The target is a NadR/Ttd14 AAA domain-containing protein from Candidatus Micrarchaeum sp. ARMAN-1: MLRKRDDASKLPVRVVITGGSCTGKSTLIEELGKRGYWVSEEASRTLVRKEKETGEPLPKEAMAFQTLIYEKEIKAFNEAPEGRYCFYDRGLLDSLAYLQANRIKCPQSWIKTMQQLRYDLIFWAPPQREIFKERNITDPRSYQYHLELGLKIKQAYEGFGYIVMQLPKVDKNQDIALGTLLRTDFVLQHLKTA

The starting binder is a nanobody (VHH): QVQLVESGGGLVQAGGSLRLSCAASGSISGISYIGWYRQAPGKERELVAAIRLTGPVIYYADSVKGRFTISRDNAKNTVYLQMNSLKPEDTAVYYCAAVESSSYRKYWGQGTQVTVSS

In silico complex, binder last:
């Protein structure tokens, strides 16, 4: 059974967990799911899994691929159940940052939709080199690239009027698993600021 | 400050069981988690299991799921690690740690040796 909101409101509270790649956001989403919250998986992971299952290739062209992600993000936004905290692994404005990183102009219709479909809380995972080293198995791009992407994402949300709350950094002397538990507690403690 | 005392380590044959205890004393009110870490020779210390002192939050590393059980006795301020179906690769010094909620600082016990013979 999914957890209900504390305040008896029927409206969903939409909470985005975002940041650059290899920052620990997906493990935070998994932990929220284990604690009984509604979670929405990162669209790119869902798409890659479907490609493996069906054999249908994903588009290689950046705009076409990002359009599939964008459409899944809109679907996930609209699927938020009533009376719940709803946690998203990335949101619509991540797509803006990825288009900017590929030097693609964001369609005006996407900008209009991003203005209309509003999230309630934004948490941002800061880049950390030690987390990057443990998690970056397959991506050949540098830590500096992912640091810059994370900043673009933060700027995209701020540019649309969101206050972006930074997640606690994982201490070098803590393992990632403990860091995930502490970050999850931080998010849950701050839900009432919505 | 919080102080931690581990006990219950020892030598056991593969397939056997041990129960570790972590007794906490001193200033406990700011502690969010107590966790068990282990460090095998030549390896980095790793989190094995953790329990939040309030509410039903428990973590297990994949390597120990189904074999180890973490629990707490709040009246005694003690956290236990029941280790069943022990394997030689579980051989390590086991440390408990208390995690301060505001600073995320860890306070460590002195450790207890667990040796699993084949």
């Amino acid at each position: 059974m999914l957890r209900k909101r504390d305040d008896a409101s029927k409206l969903p509270v939409r909470v985005v967990i975002t940041g650059g790649s290899c920052t620990g956001k997906s493990t935070l989403i998994e932990e929220l799911g284990k604690r009984g919250y509604w979670v929405s998986e990162e669209a790119s992971r869902t798409l890659v899994r479907k490609e493996k299952e069906t054999g249908e290739p994903l588009p290689k062209e950046a705009m076409a691929f990002q359009t599939l992600i964008y459409e899944k993000e809109i679907k996930a936004f609209n699927e938020a159940p009533e009376g719940r905290y709803c946690f998203y692994d990335r949101g619509l404005l991540d797509s803006l940052a990825y288009l900017q990183a590929n030097r693609i102009k964001c369609p005006q219709s996407w900008i209009k939709t991003m203005q209309q479909l509003r999230y309630d809380l934004i948490f941002w995972a800061p880049p950390q080199r030690e987390i990057f080293k443990e998690r970056n198995i397959t991506d050949p791009r540098s830590y500096q690239y992912h640091l810059e992407l994370g900043l673009k994402i933060k700027q995209a949300y701020e540019g649309f009027g969101y206050i972006v709350m930074q997640l606690p950094k994982v201490d070098k002397n803590q393992d990632i698993a403990l860091g995930t538990l502490l970050r999850t507690d931080f998010v849950l403690q701050h839900l009432k600021t919505a | 400050q919080v102080q931690l005392v581990e006990s219950g380590g020892g030598l056991v044959q593969a397939g056997g069981s041990l129960r570790l205890s972590c007794a906490a004393s001193g200033s406990i009110s700011g502690i969010s988690y107590i966790g068990w870490y282990r460090q095998a020779p030549g390896k980095e210390r790793e989190l094995v299991a953790a329990i939040r002192l309030t509410g039903p939050v428990i973590y297990y590393a994949d390597s120990v799921k189904g074999r180890f059980t973490i629990s707490r006795d709040n009246a005694k301020n003690t956290v236990y690690l029941q280790m069943n179906s022990l394997k030689p690769e579980d051989t390590a010094v086991y440390y408990c740690a208390a995690v301060e909620s505001s600073s995320y600082r860890k306070y460590w016990g002195q450790g207890t040796q667990v040796t699993v013979s084949s």

Numbering runs sequentially along each chain and follows no antibody scheme. Below, R35 and all residues numbered 168 or higher belong to the target, and the rest belong to the binder.

The site centres on a target helix that presents a nonpolar face of A177, L178, L181 and L182. On one side lie the charged D185 and, from another helix, R35. On the other runs a loop carrying P168 and several polar residues. The nanobody meets this surface with all three CDRs and with framework residue L47. Every structure and outcome here reflects how a structure prediction model sees the interface, and none comes from an experiment.

The first variant is R52Y/Y59R/Y104L/K106R. In the starting design, R52 forms a salt bridge with D185, Y59 rests on A177 and L181, Y104 covers P168 and L182, and K106 lies along Q174 and L178 while hydrogen bonding to the backbone of N173. The variant is predicted to bind far worse. It cannot be placed reliably on the target, so the damage cannot be traced to any one substitution.

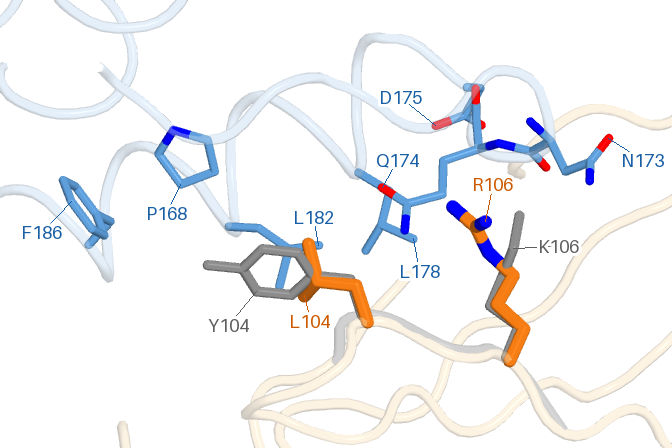
Y104L and K106R are overlaid on the earlier pose near P168, L178 and L182, with old side chains gray, new ones orange and target residues blue. Only one of the repeated predictions is pictured each time, with dashes for its possible hydrogen bonds; the description keeps to bonds found in a majority of the models.

Y59D/Y104R replaces the tyrosine on A177 and L181 and the tyrosine on P168 and L182. This pair is expected to hurt greatly, and no dependable binding geometry emerges. Both substitutions put a charge where a ring met nonpolar surface, and burying an unpaired charge is a plausible cost.

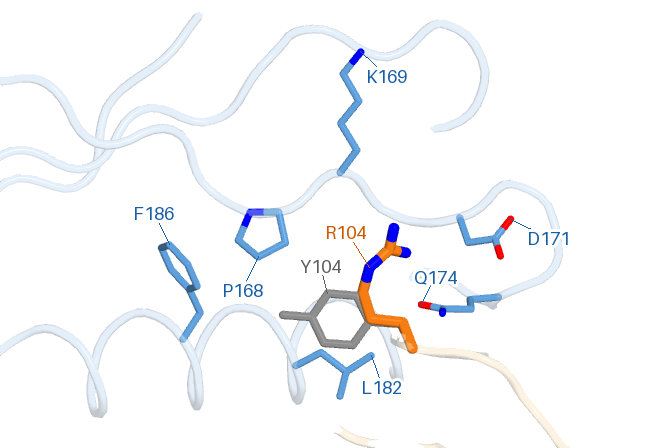
Y104R is superimposed on the earlier pose beside target P168 and L182.

Y33E/R52G/Y59F/V99F alters all three CDRs. Y33 lies against L181, L182 and D185 and hydrogen bonds to R35 and D185. R52 pairs with D185, Y59 covers A177 and L181, and V99 touches L178 and L182. Binding is predicted to weaken sharply, with no clear placement. Losing both partners of D185 while bringing an acid near it may contribute.

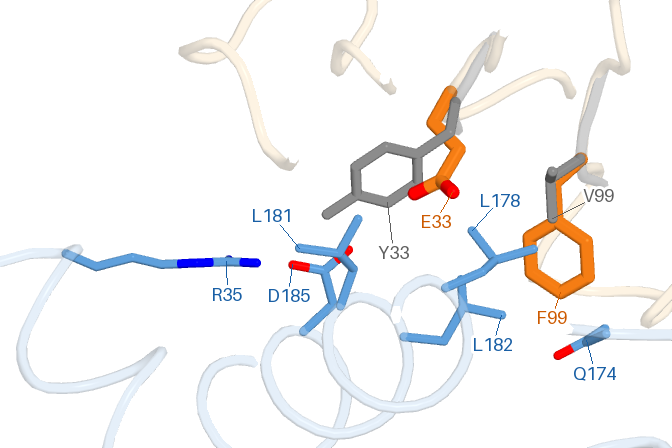
Y33E and V99F appear on the earlier pose with target R35, L178, L182 and D185.

Y33K/R52Y/Y59W/Y104L changes both partners of D185, along with the tyrosines over A177 and P168. These substitutions are predicted to impair binding severely. The nanobody's position becomes uncertain, and the four effects cannot be separated. The starting design remains the current lead.

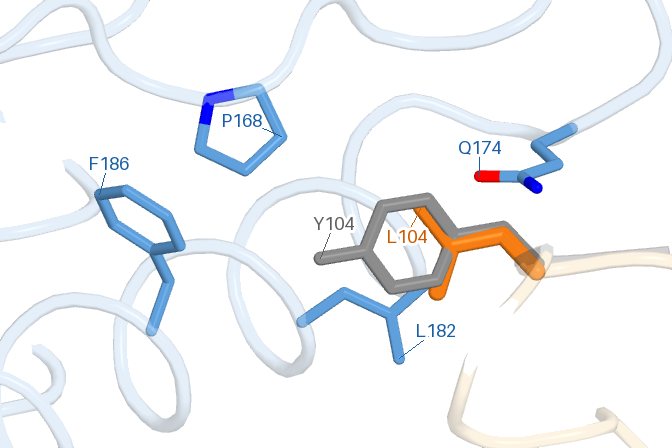
Y104L is set on the earlier pose among target P168, Q174, L182 and F186.

Next comes R52H/V99I. R52 pairs with D185 but also sits near the like charge of R35, while V99 rests on L178 and L182. The variant is predicted to bind better and becomes the current lead. H52 only grazes D185, and I99 keeps both leucines. Elsewhere, K106 gains a salt bridge with D175 and Y33 loses its hydrogen bond to R35. Isoleucine's extra carbon may fill the space by the leucines better, although neither substitution is tested alone.

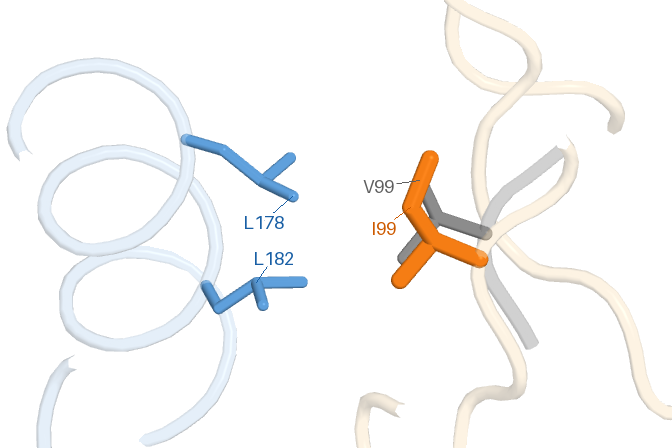
V99I is shown against target L178 and L182.

Y104L, now by itself, replaces the ring that covers P168 and L182 in the current lead. It is expected to hurt badly, leaving no trustworthy pose. A single substitution allows a firmer lesson: being hydrophobic is not enough here. Leucine probably lacks the reach and flat surface needed to span the target's loop and helix.

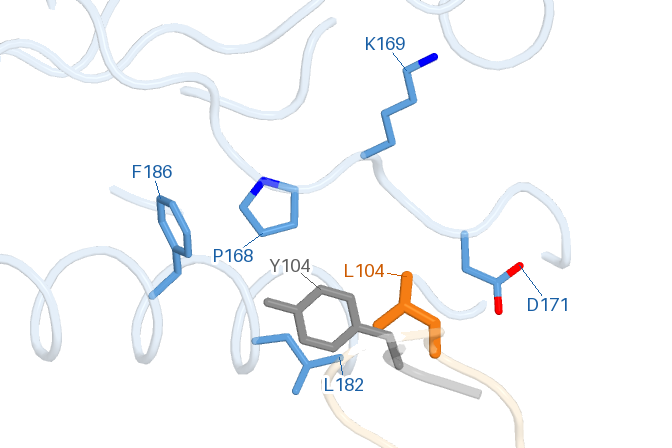
Y104L is drawn with target P168, K169, L182 and F186.

A50K/V57Q changes two CDR2 residues: A50, which just brushes L181, and V57, which leans on R35. The pair is predicted to weaken binding greatly, and the model settles on no arrangement. A long, charged lysine may fit poorly beside L181, though the loss of the valine could also matter.

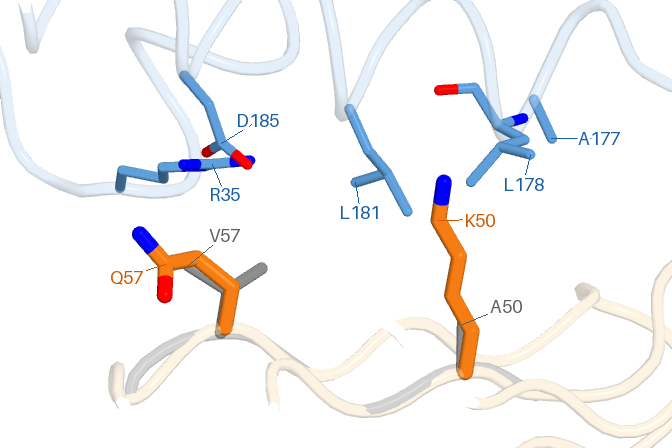
V57Q and A50K are overlaid on the earlier pose near target R35, L178 and L181.

In CDR1, S32R/Y33L replaces a serine in marginal contact with L182 and the tyrosine that covers L181 and L182 and hydrogen bonds to D185. This variant is predicted to bind much worse, without a reliable placement. Leucine offers neither the ring nor the hydroxyl, but the bulky new arginine may share the blame.

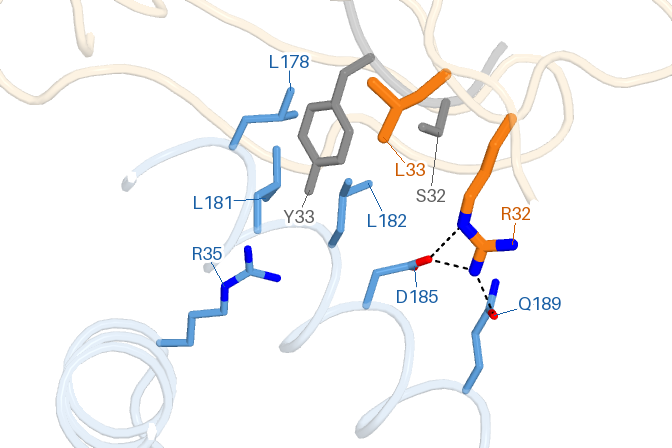
Y33L and S32R are shown with target R35, L181, L182 and D185.

Y33N/V57S/Y104F/K106I involves Y33 on the central helix, V57 on R35, and Y104 on P168 and L182. It also replaces K106, which in the current lead forms salt bridges with D171 and D175 and touches L178. Together the substitutions are predicted to impair binding heavily. No convincing complex results, and among so many changes the mild step from tyrosine to phenylalanine cannot be judged.

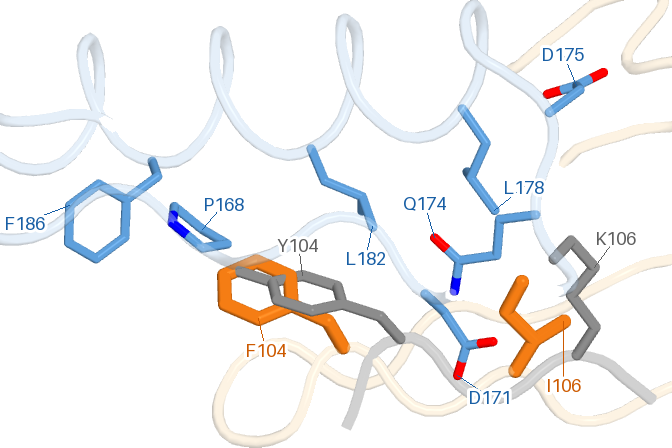
Y104F and K106I appear beside target P168, D171, D175 and L182.

S32P/Y59F/Y104H/K106F exchanges the serine near L182, the tyrosines over A177 and P168, and the lysine that pairs with D171 and D175. The set is expected to hurt a great deal, and the binding geometry is left unresolved. Phenylalanine cannot balance the loop's acids, which is one of several possible causes.

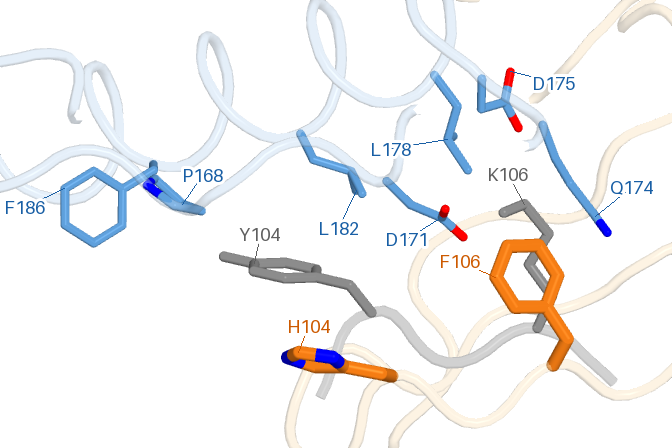
Y104H and K106F are placed on the earlier pose with target P168, D171, D175 and L182.

S32F/Y33H/A50S/Y59F surrounds the helix face, where S32 and A50 lightly touch L182 and L181 respectively, and both Y33 and Y59 lie on L181. Binding is predicted to be far weaker. With no dependable pose, there are no new contacts to explain why.

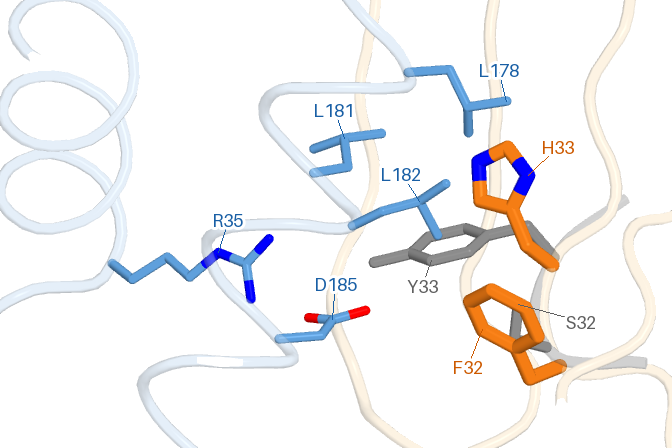
Y33H and S32F are superimposed on the earlier pose near target L181, L182 and D185.

S32R/I99N/Y104V/K106P changes the serine near L182 and the CDR3 residues that cover P168, L178 and L182 and pair with the loop's aspartates. This variant is predicted to bind far worse and finds no definite position. It plausibly gives up too much at once: nonpolar bulk at 99, a ring at 104 and a charge at 106.

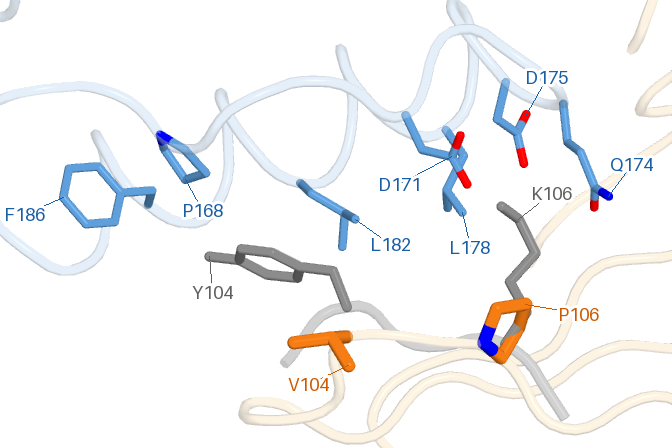
Y104V and K106P are set on the earlier pose among target P168, D171, D175 and L182.

Y33E/I99V/Y104K/K106P returns the residue on L178 and L182 to valine, and replaces Y33 by D185, Y104 on P168 and K106 by D171 and D175. The combination is predicted to weaken binding drastically, and its placement is uncertain. Since the starting design docks with valine at 99, the other three substitutions are the likelier causes.

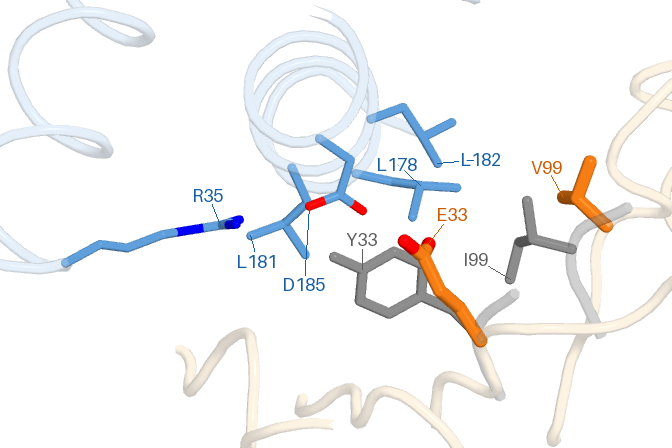
Y33E and I99V appear on the earlier pose with target R35, L178, L182 and D185.

Y104W again changes only the tyrosine lying on P168 and L182. It is predicted to improve binding, and it joins R52H/V99I in the current lead. W104 keeps both contacts and also reaches R183, although framework Y37 no longer rests on D175 and K106 loses its salt bridge to that residue. Leucine, tyrosine and tryptophan thus form a series suggesting that this patch rewards a broad aromatic surface.

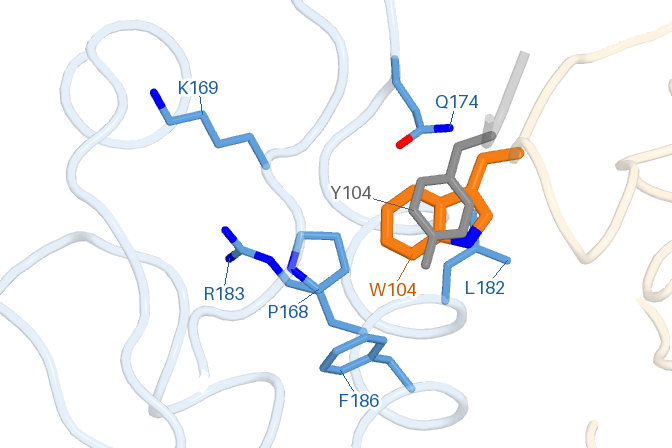
Y104W is shown among target P168, L182, R183 and F186.

Y33F removes just a hydroxyl. In the current lead, Y33 hydrogen bonds to D185 and once more to R35, with its ring against L181, L182 and D185. The substitution is expected to hurt. F33 preserves the ring contacts but makes neither hydrogen bond. The interface also shifts: R35 leaves V57 and bonds to the backbone of I58, while W104 trades R183 for K169 and V170. The hydroxyl therefore seems to anchor the binder at the charged edge of the site, and Y33 stays.

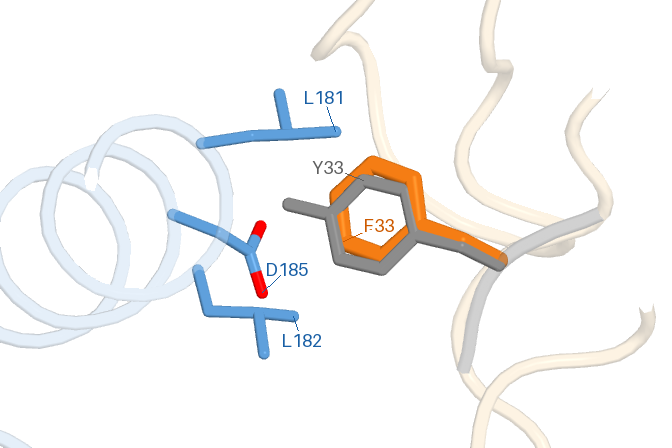
Y33F is drawn by target L181, L182 and D185, with the earlier binder overlaid on the new pose.

H52R/E100D/S101G/R105E restores arginine where H52 grazes D185, and alters three CDR3 residues that have no consistent target contact. This variant is predicted to bind better, and all four substitutions pass into the current lead. R52 regains its salt bridge with D185, despite the nearby R35. D100, G101 and E105 make no lasting contact, yet Y37 returns to D175 and K106 pairs with it again. The recovered salt bridges may account for the gain, as may an indirect effect on the shape or charge of CDR3. Position 52 has now changed in both directions within improved variants, so neither residue is shown to be superior by itself.

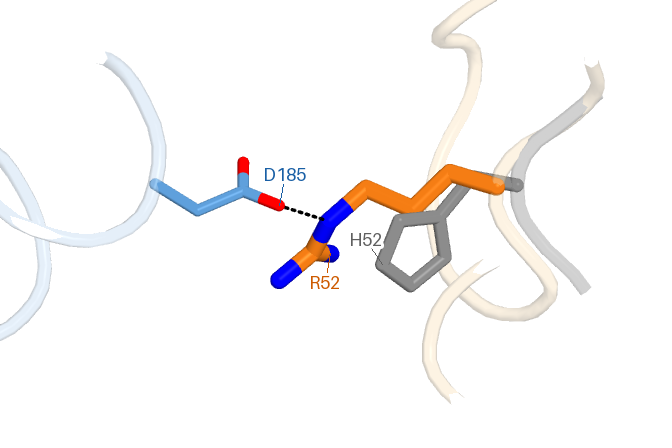
H52R is shown next to target D185.

I34V/I58T/S102Y/W104Y changes three residues with no consistent target contact, plus the tryptophan on P168, L182 and R183. It is predicted to impair binding, so the current lead is kept. V34, T58 and Y102 form no stable contacts, and Y104 holds P168 and L182 but not R183. The smaller ring is the likeliest cause, in agreement with Y104W alone, though the other substitutions may contribute.

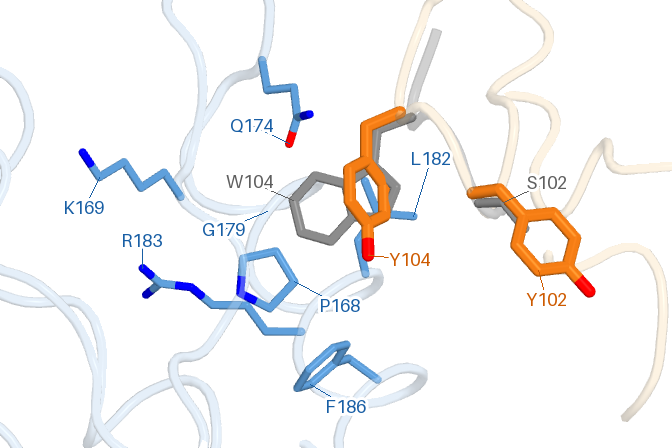
W104Y and S102Y appear with target P168, L182 and R183.

The best design overall is the starting nanobody with V99I/E100D/S101G/Y104W/R105E, position 52 having returned to arginine. It is predicted to bind far better than the start, and its interface is modelled with confidence.

Its sequence is: QVQLVESGGGLVQAGGSLRLSCAASGSISGISYIGWYRQAPGKERELVAAIRLTGPVIYYADSVKGRFTISRDNAKNTVYLQMNSLKPEDTAVYYCAAIDGSSWEKYWGQGTQVTVSS

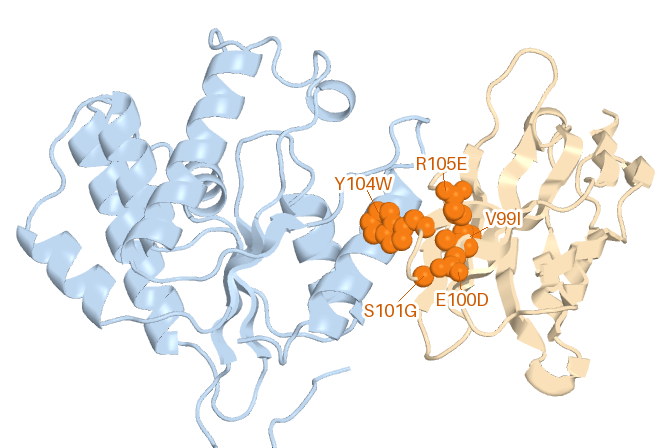
The whole final complex is shown with the target pale blue, the binder pale orange and the side chains that differ from the start as orange spheres.

For this target, the predictions favor a binder that covers the nonpolar helix face and meets the charges on either side. The clearest preferences come from single substitutions. Position 104 needs a large aromatic side chain, with tryptophan reaching across P168, L182 and R183. Position 33 favors tyrosine, whose ring covers L181 and L182 while its hydroxyl engages R35 and D185.

Other preferences rest on modelled contacts and combined substitutions, so they are less certain. Isoleucine at 99, tyrosine at 59 and framework L47 cover the rest of the helix face, and V57 leans on R35. At the edges, arginine at 52 pairs with D185, lysine at 106 pairs with D171 and D175, and framework Y37 hydrogen bonds to D175.

The predictions argue against shrinking the ring at 104 or removing the hydroxyl at 33. They also disfavor variants that put charges against the nonpolar face or replace several of the main contact residues at once. The designs expected to bind best keep that core and modestly extend its nonpolar coverage.